# An antibody Fv against RNA polymerase subunit Rpo5

A tyrosine on a helix is the landmark of this site on Rpo5, a DNA-directed RNA polymerase subunit from the TACK group of archaea. All structures and binding changes described here come from computation, with no lab measurement behind them.

Target: MRSSSKKKIDISNHELVPKHEILQLEEAYKLVKELGIKPEQLPWIRASDPVAKSIGAKPGDIIKITRKSPFTGESVTYRYVITG

Starting Fv: VH: EVQLVESGPALVKPTQTLTLTCSFSGFSISTSVVVLSWIRQPPGKALEWLALIIMDEDDEYITYSSSLKTRLTISKDTSKSQVVLTMTNMDPVDTATYYCARVKESSSTGAYAIDLWGRGTLVTVSS VL: QPVLTQPPSASGTPGQRVTISCSGSSSIFGDYDISWYQQVPGTAPKLLIYGASYRASGVPDRFSGSKSATSASLAISGLQSEDEADYYCAAIKIFLKEPLVFGGGTKLTVL

Predicted structure:
């Protein structure tokens, strides 16, 4: 859920690059159980993607992407890592 | 004490369905997510993966060997702390020691490995 | 289907250093976690090495592991007669279609 923020923030400090983190077993299992899907049915990201590569993500991993904005708040999305 | 114990028939006839039970103790699926796998080894031959189950108290996620998928079913019995494997249409080539094994994710490295094996149970399929 | 290949046999004399290889495609060694297991005849396998190079609890320092782009190696230094066993490499990645793959095994003989 997004929320609006009226605060003025120095744009040079604004987090425009979303945080990417690889889910460990319990978090990944809980996510796929909650959604009632197989991991590969999540939206994909390639292992060669620069950010996926930078965090050491590998095919079969699930990445949690957290985007923060001082105006809209925090959102979370998930990606399944595929070959390529 | 953390244990996995396989049980089932020592001898089956061709075409019969094999049912194996893995009883686990010393850890619980009510307090954590657990990964178990069935693995077999024909006498004098290599280890072969059959199936894997990721489970908690309420639910599970199951993967089968692609070559054996049509013959395998895995399920859990939470009340008995057991995982059950069935394998249909047994043939003499299926003669093997069947192992139950636990797969664990290292908290420090994130790497997966089999940290616990049952003693195995030999199943012979008569000719 | 992913495949791990090991030499069928290896040998050494007490005190020597022996290595056992495990080879496969770059995708296996890039994507999967590599582990090694010792199986003394008549017993279940036991974990020696996880994460390609970390020793399991209780495993002597003379066992070590390493990995490259297309292979992994198990090294046993100071070889002892009780090291005579079968050794298996394995590749594990839980959410892939083939989450667990074993090598063909290597029979180590201590002469």
């Amino acid at each position: 859920m997004r929320s609006s923020s009226k605060k003025k923030i120095d744009i040079s400090n604004h987090e425009l690059v979303p945080k990417h983190e690889i889910l460990q077993l319990e978090e990944a299992y809980k996510l796929v159980k909650e959604l009632g899907i197989k991991p590969e049915q999540l939206p994909w990201i390639r292992a060669s993607d620069p950010v996926a590569k930078s965090i050491g993500a590998k095919p079969g991993d699930i990445i949690k992407i957290t985007r923060k904005s001082p105006f809209t708040g925090e959102s979370v999305t998930y990606r399944y890592v595929i070959t390529g | 004490e953390v244990q996995l114990v396989e049980s089932g028939p020592a001898l089956v006839k061709p075409t019969q369905t094999l049912t194996l039970t893995c009883s686990f103790s010393g850890f619980s699926i009510s307090t954590s997510v657990v990964v178990l796998s069935w693995i077999r080894q024909p006498p004098g031959k290599a280890l072969e993966w059959l199936a894997l189950i990721i489970m908690d108290e309420d639910d599970e996620y199951i993967t089968y060997s692609s070559s054996l998928k049509t013959r395998l079913t895995i399920s859990k019995d939470t009340s008995k702390s057991q995982v059950v494997l069935t394998m249909t249409n047994m043939d003499p080539v299926d003669t093997a020691t069947y192992y139950c094994a636990r797969v664990k994710e290292s908290s420090s490295t994130g790497a997966y490995a089999i940290d616990l094996w049952g003693r195995g149970t030999l199943v012979t399929v008569s000719s | 289907q992913p495949v791990l290949t090991q030499p069928p046999s290896a040998s050494g004399t007490p005190g020597q250093r022996v290595t056992i290889s495990c080879s496969g495609s770059s995708s296996i060694f890039g994507d999967y976690d590599i582990s090694w297991y010792q199986q003394v005849p008549g017993t279940a396998p036991k974990l020696l090495i996880y994460g390609a190079s970390y020793r399991a609890s209780g495993v002597p320092d003379r066992f070590s592991g390493s990995k490259s782009a297309t292979s992994a190696s198990l090294a046993i230094s100071g070889l002892q007669s009780e090291d005579e066993a079968d050794y298996y490499c394995a590749a594990i990645k839980i959410f892939l279609k083939e989450p667990l793959v074993f090598g063909g095994g290597t029979k180590l003989t201590v002469l």

Numbering runs sequentially along each chain, without an antibody scheme. Binder residues are marked heavy or light. At the start, the heavy chain faces the target helix bearing L25, Y29 and K33, while the light chain reaches the target's K58–D61 stretch and Y80. The starting design is the current lead until a variant improves on it.

Trial 1. Where heavy E60V and light L96P are made, predicted affinity falls sharply. Heavy E60 only grazes target Y29, whereas light L96, in CDR-L3, packs against target P59 and G60. The variant has no reliable pose. Proline may distort the loop, but the two changes cannot be separated.

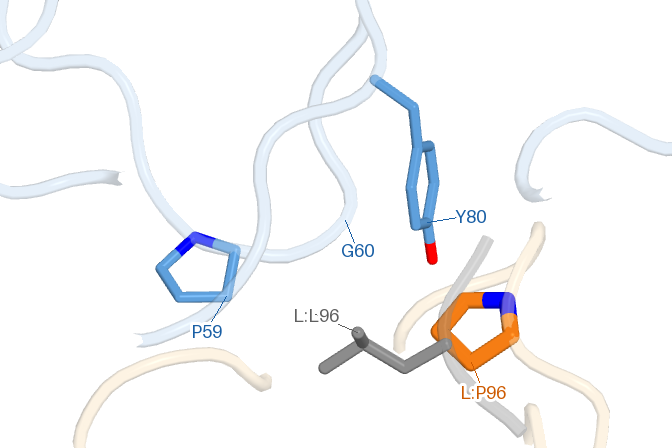
Light L96P near target P59, G60 and Y80, with the old side chain gray, the new one orange and target residues blue. Dashes in these pictures mark polar contacts in a single prediction; the discussion ignores those that don't recur across predictions.

Trial 2. With heavy E60S and E105Q engineered in, the target is expected to find the binder an essentially unchanged partner. Heavy S60, in CDR-H2, gains a backbone hydrogen bond to target Y29. Heavy Q105, in CDR-H3, keeps the glutamate's bond to the target L25 backbone and adds one to target Q24. The extra bonds bring no net gain.

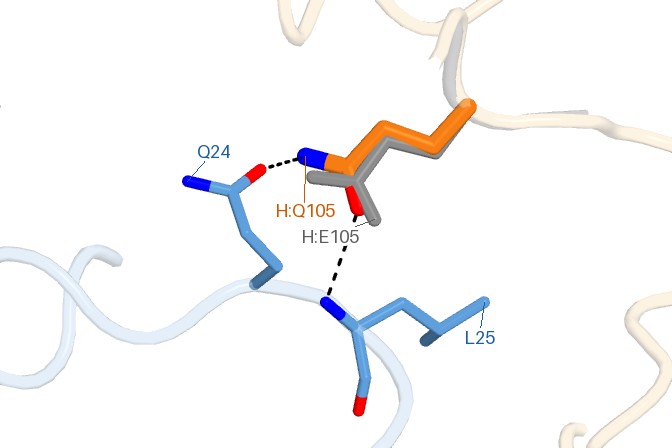
Heavy E105Q beside target Q24 and L25.

Trial 3. Heavy E60S with light F29I: a probable improvement in binding. Heavy S60 makes backbone hydrogen bonds to target Y29 and K33, where glutamate hardly reached the helix. Light position 29, in CDR-L1, has no lasting contact either way, so any contribution is presumably indirect. Neither change is isolated, and both enter the current lead.

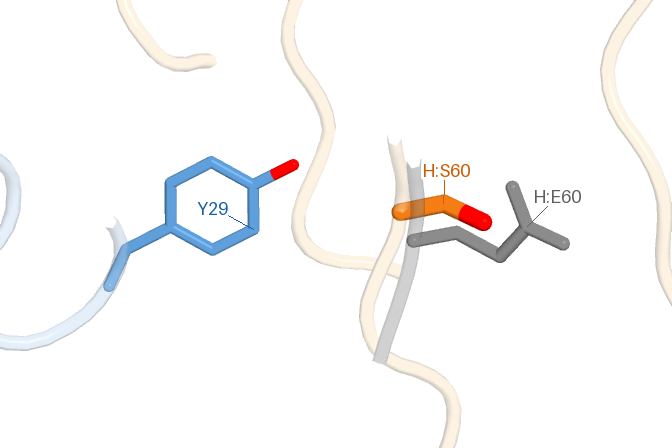
Heavy E60S beside target Y29.

Trial 4. Next to the current lead, the variant with heavy V35I, heavy S60T and light L96G is predicted to bind far worse. No dependable pose emerges. In the lead, these positions touch target L25, Y29 and K33, and G60, respectively. Glycine strips away a packing side chain and may loosen CDR-L3, though either heavy change could contribute.

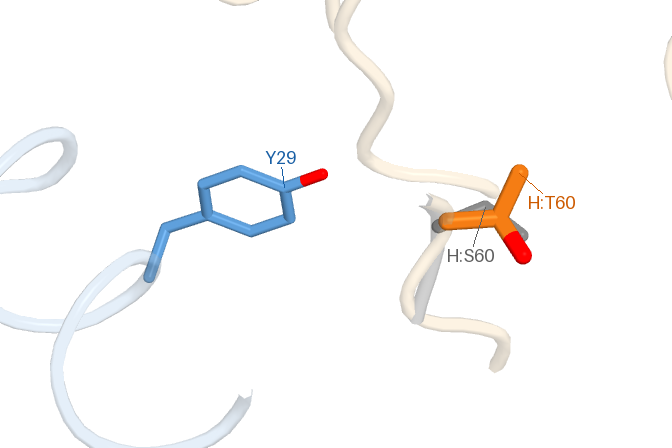
Heavy S60T beside target Y29.

Trial 5. Where heavy S60I and light L96M are made, modelled affinity drops steeply. Light M96 still packs on target G60, but heavy I60 loses the serine's backbone bonds to target Y29 and K33. Heavy I54 and E105 also let go of target L25, suggesting a wider shift along the helix.

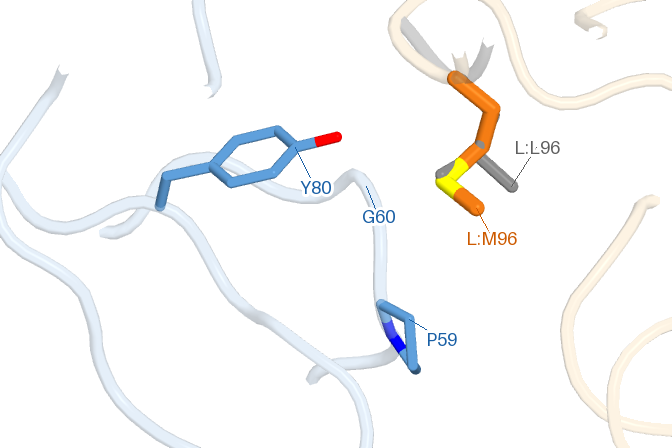
Light L96M near target P59, G60 and Y80.

Trial 6. If heavy D56T and light D31G are introduced, the target is expected to find a much looser partner. In the lead, heavy D56 packs against and hydrogen-bonds to target Y29, and light D31 lies against target K58 and P59. The variant cannot be placed with confidence, perhaps because both chains lose a foothold.

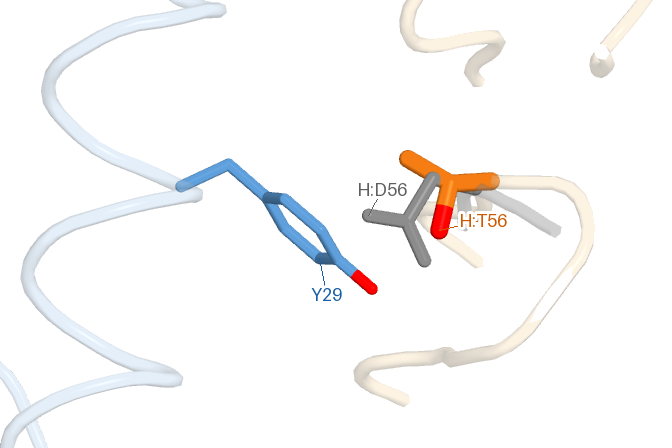
Heavy D56T beside target Y29.

Trial 7. Heavy E105Q, Y112F and A113G together: a probable gain in affinity. Heavy Q105 keeps the bond to the target L25 backbone, heavy F112 packs on L25 as tyrosine did, and heavy 113 makes no steady contact. Light F95 now reaches L25, while heavy V33 and V35 leave it. Shedding a charge and a hydroxyl may suit this nonpolar leucine, though credit belongs to the set. All three join the current lead.

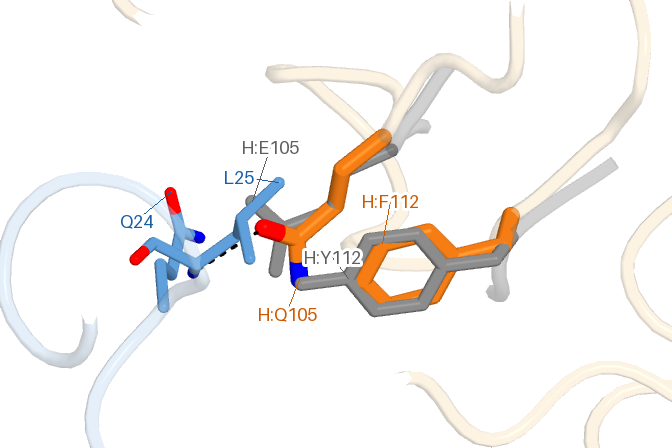
Heavy E105Q and Y112F beside target Q24 and L25.

Trial 8. Compared with the current lead, the heavy S60F, light K93Q variant is predicted to bind about equally well. Light Q93 trades the lysine's salt bridge with target D61 for hydrogen bonds to D61 and the P59 backbone, which may compensate. Heavy F60 makes backbone bonds to target Y29 and K33, so these do not require a small side chain.

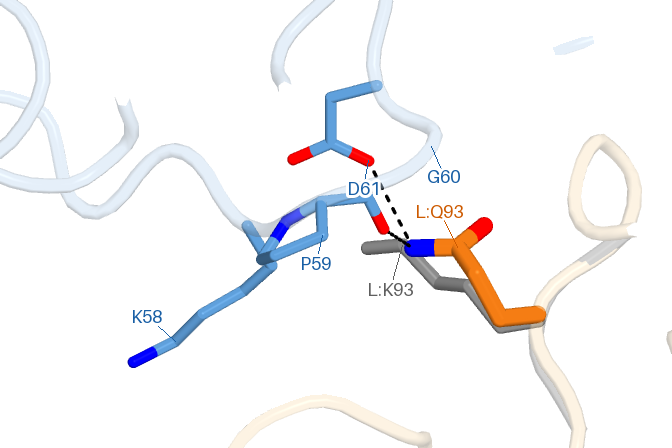
Light K93Q near target K58, P59, G60 and D61.

Trial 9. With light G30Y and L96S, computed affinity falls a long way. Light position 30 only brushes target K58 before and after. Light S96 loses the leucine's packing on target P59 and G60, and neighbouring light F95 loses target L25 and its backbone bond to Y80. Heavy V33 and V35 regain L25, evidently without making up for this. Leucine may help seat the whole CDR-L3 tip.

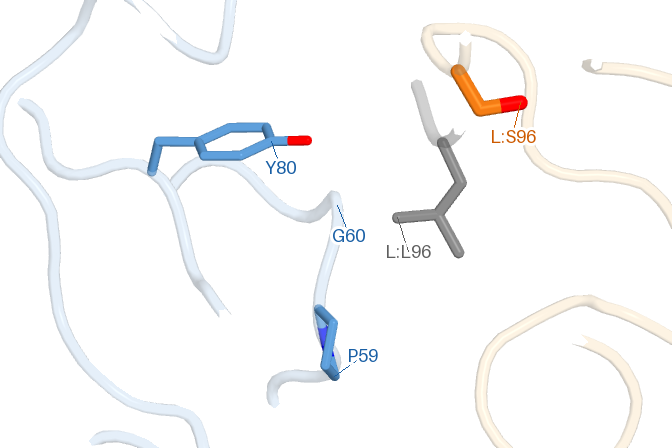
Light L96S near target P59, G60 and Y80.

Trial 10. Given heavy D56Q and light D31K, the target is expected to find a far looser partner. The longer heavy Q56 gives up the aspartate's hydrogen bond and packing with target Y29. Light K31 keeps target P59 but loses K58, plausibly through like-charge repulsion. Light F95 also loses its bond to target Y80, and light L96 leaves target G60.

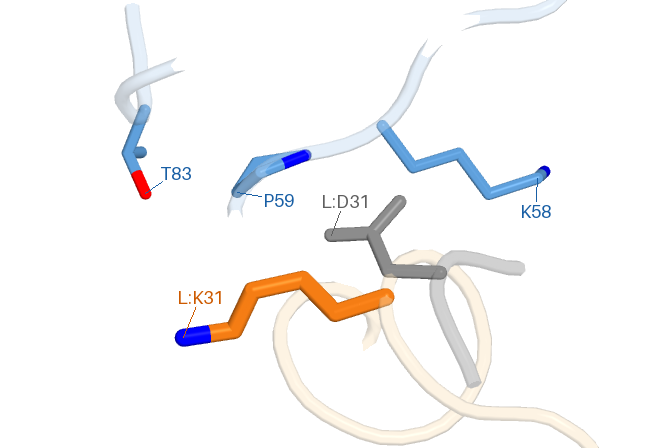
Light D31K near target K58, P59 and T83.

Trial 11. Light G30R with light K93R: probably a wash for binding. Light R93 preserves the salt bridge to target D61, as its positive charge allows, and packs on target K58 instead of G60. Light R30 scarcely meets K58. A new salt bridge from heavy D58 to target K33 yields no overall advantage.

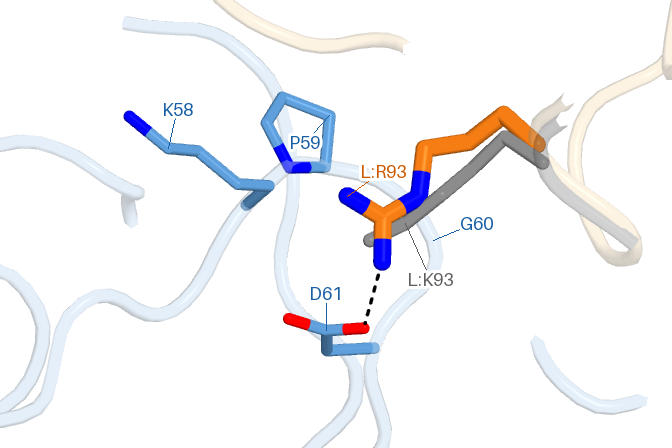
Light K93R near target K58, P59, G60 and D61.

Trial 12. Beside the current lead, the heavy I29V, E57K variant is modelled to bind about as well. Neither position, in CDR-H1 and CDR-H2 respectively, holds a steady target contact before or after, which probably explains why even a charge reversal is tolerated.

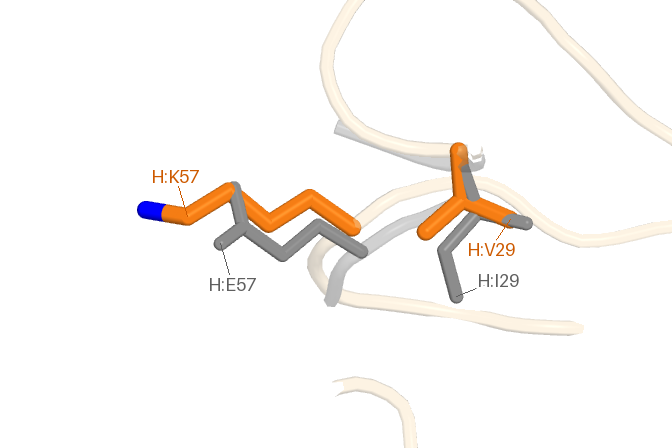
Heavy I29V and E57K, with no target residue close enough to be drawn.

Trial 13. Where light D31E and L96Y are made, predicted affinity declines. Light E31 keeps its charge yet loses target K58. Light Y96 retains packing on target P59 and G60 and adds a hydrogen bond to the P59 backbone, but light F95 loses target L25 and Y80. The larger ring may displace its neighbour.

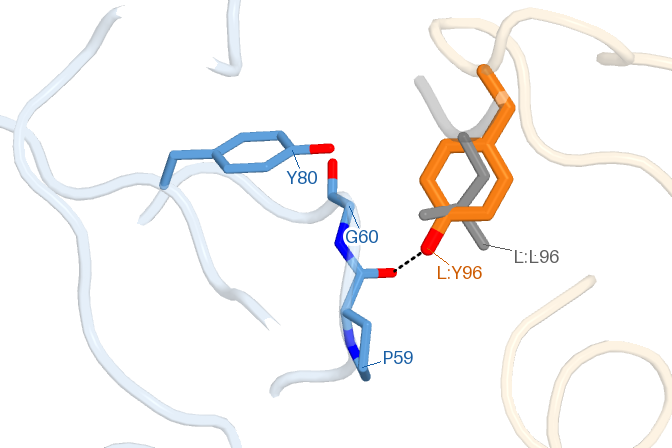
Light L96Y near target P59, G60 and Y80.

Trial 14. If heavy D56K, heavy D59N and light K93P are engineered in, the target is expected to find a much weaker partner. No trustworthy pose results. In the lead, the two aspartates engage target Y29, and heavy D59 also packs on target K33. The changes make CDR-H2 more positive near that lysine, while proline cannot form the light K93 salt bridge to target D61. Either effect could matter.

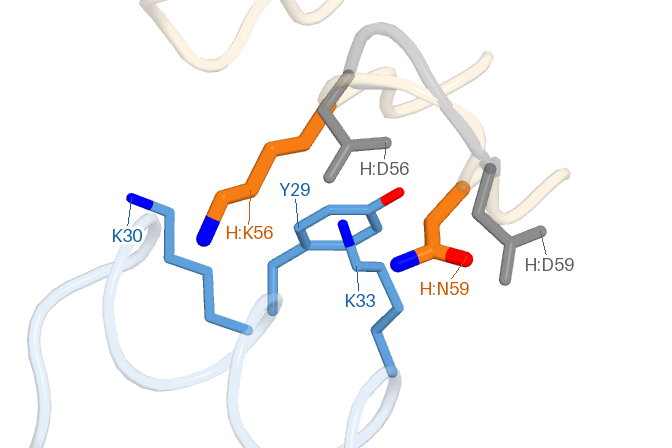
Heavy D56K and D59N near target Y29, K30 and K33, with the variant laid onto the earlier design's pose.

Trial 15. Heavy S32G with V33I: a likely improvement in binding. In CDR-H1, heavy I33 keeps the valine's packing on target E26 and Y29 and also reaches L25, plausibly filling space along the helix with its extra carbon. Heavy G32 just grazes target E26, and light F95 gains target I62. The pair is carried into the current lead.

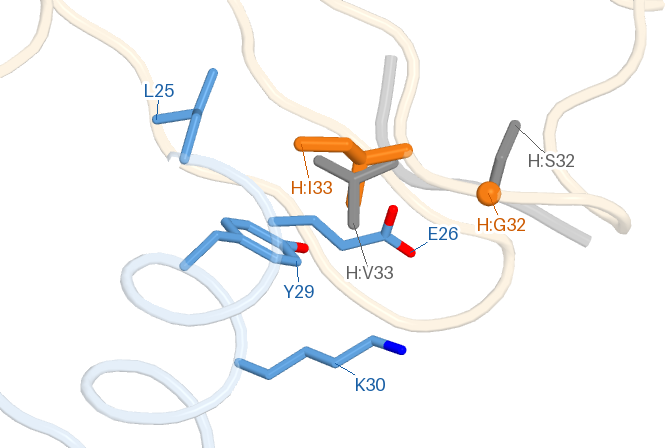
Heavy V33I and S32G near target L25, E26, Y29 and K30.

Trial 16. Against the current lead, the heavy Q105M, light L96I variant is predicted to bind much worse. Methionine cannot replace the glutamine's hydrogen bonds to target Q24 and the L25 backbone. Light I96 only skims target P59 and G60, suggesting that shape matters as well as hydrophobicity. Light I94 loses target L25, and light F95 swaps target I62 for Y29.

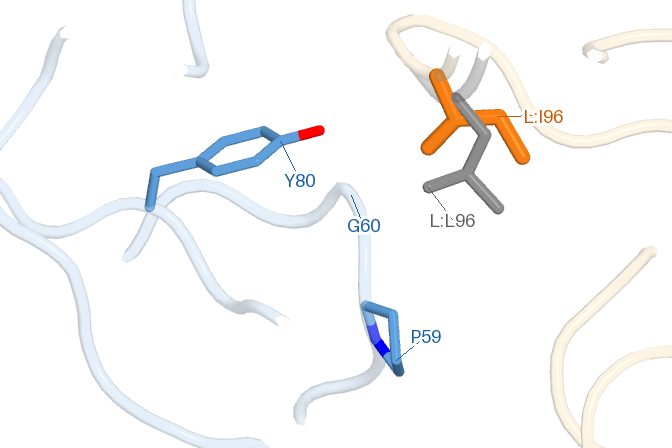
Light L96I near target P59, G60 and Y80.

Trial 17. Where heavy I33H, heavy S60V and light L96V are made, computed affinity plunges. The variant has no convincing pose. A polar ring replaces the isoleucine lying on target L25, E26 and Y29, and valines replace the residues meeting target Y29 and K33, and P59 and G60. The responsible change cannot be singled out.

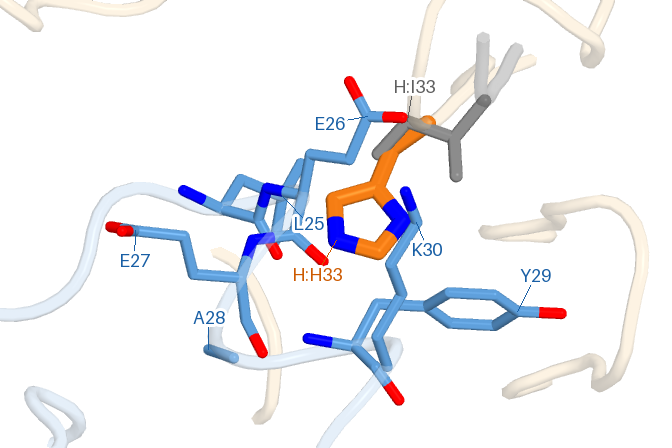
Heavy I33H near target L25, E26 and Y29, with the variant laid onto the earlier design's pose.

The best design overall comes from trial 15 and carries heavy S32G, V33I, E60S, E105Q, Y112F and A113G, plus light F29I. It has a confidently modelled interface and is predicted to bind far better than the start.

Final Fv: VH: EVQLVESGPALVKPTQTLTLTCSFSGFSISTGIVVLSWIRQPPGKALEWLALIIMDEDDSYITYSSSLKTRLTISKDTSKSQVVLTMTNMDPVDTATYYCARVKQSSSTGAFGIDLWGRGTLVTVSS VL: QPVLTQPPSASGTPGQRVTISCSGSSSIIGDYDISWYQQVPGTAPKLLIYGASYRASGVPDRFSGSKSATSASLAISGLQSEDEADYYCAAIKIFLKEPLVFGGGTKLTVL

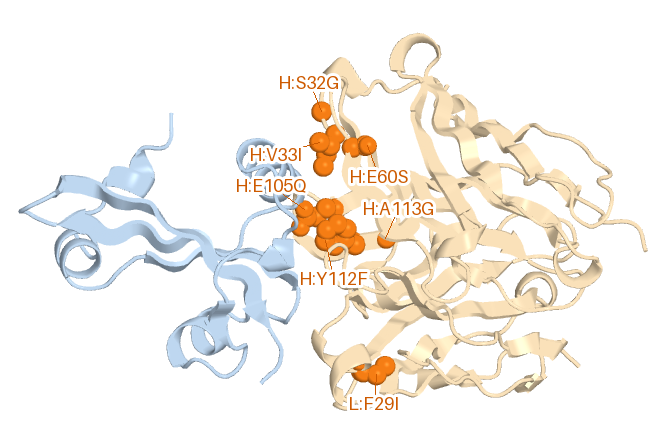
The final complex, with the target pale blue, the binder pale orange and side chains that differ from the start as orange spheres.

The predictions favor nonpolar cover for target L25, supplied by heavy I33 and F112 and light I94 and F95, with heavy Q105 hydrogen-bonding alongside. Target Y29 is best served by packing from heavy I33, I54 and Y61, a short hydrogen-bonding aspartate at heavy 56, and backbone bonds from heavy D59 and S60.

On the light chain, they favor aromatic F95 reaching target A28, P39 and I62, leucine at 96 against target P59 and G60, aspartate at 31, and a positive or hydrogen-bonding side chain at 93 for target D61.

They argue against replacing light L96, light D31 or heavy D56, since every such variant loses ground, though always alongside other changes. The same caveat applies to avoiding β-branched residues at heavy 60, histidine at heavy 33, methionine at heavy 105 and proline in CDR-L3. Extra polar contacts alone do not reliably raise predicted affinity.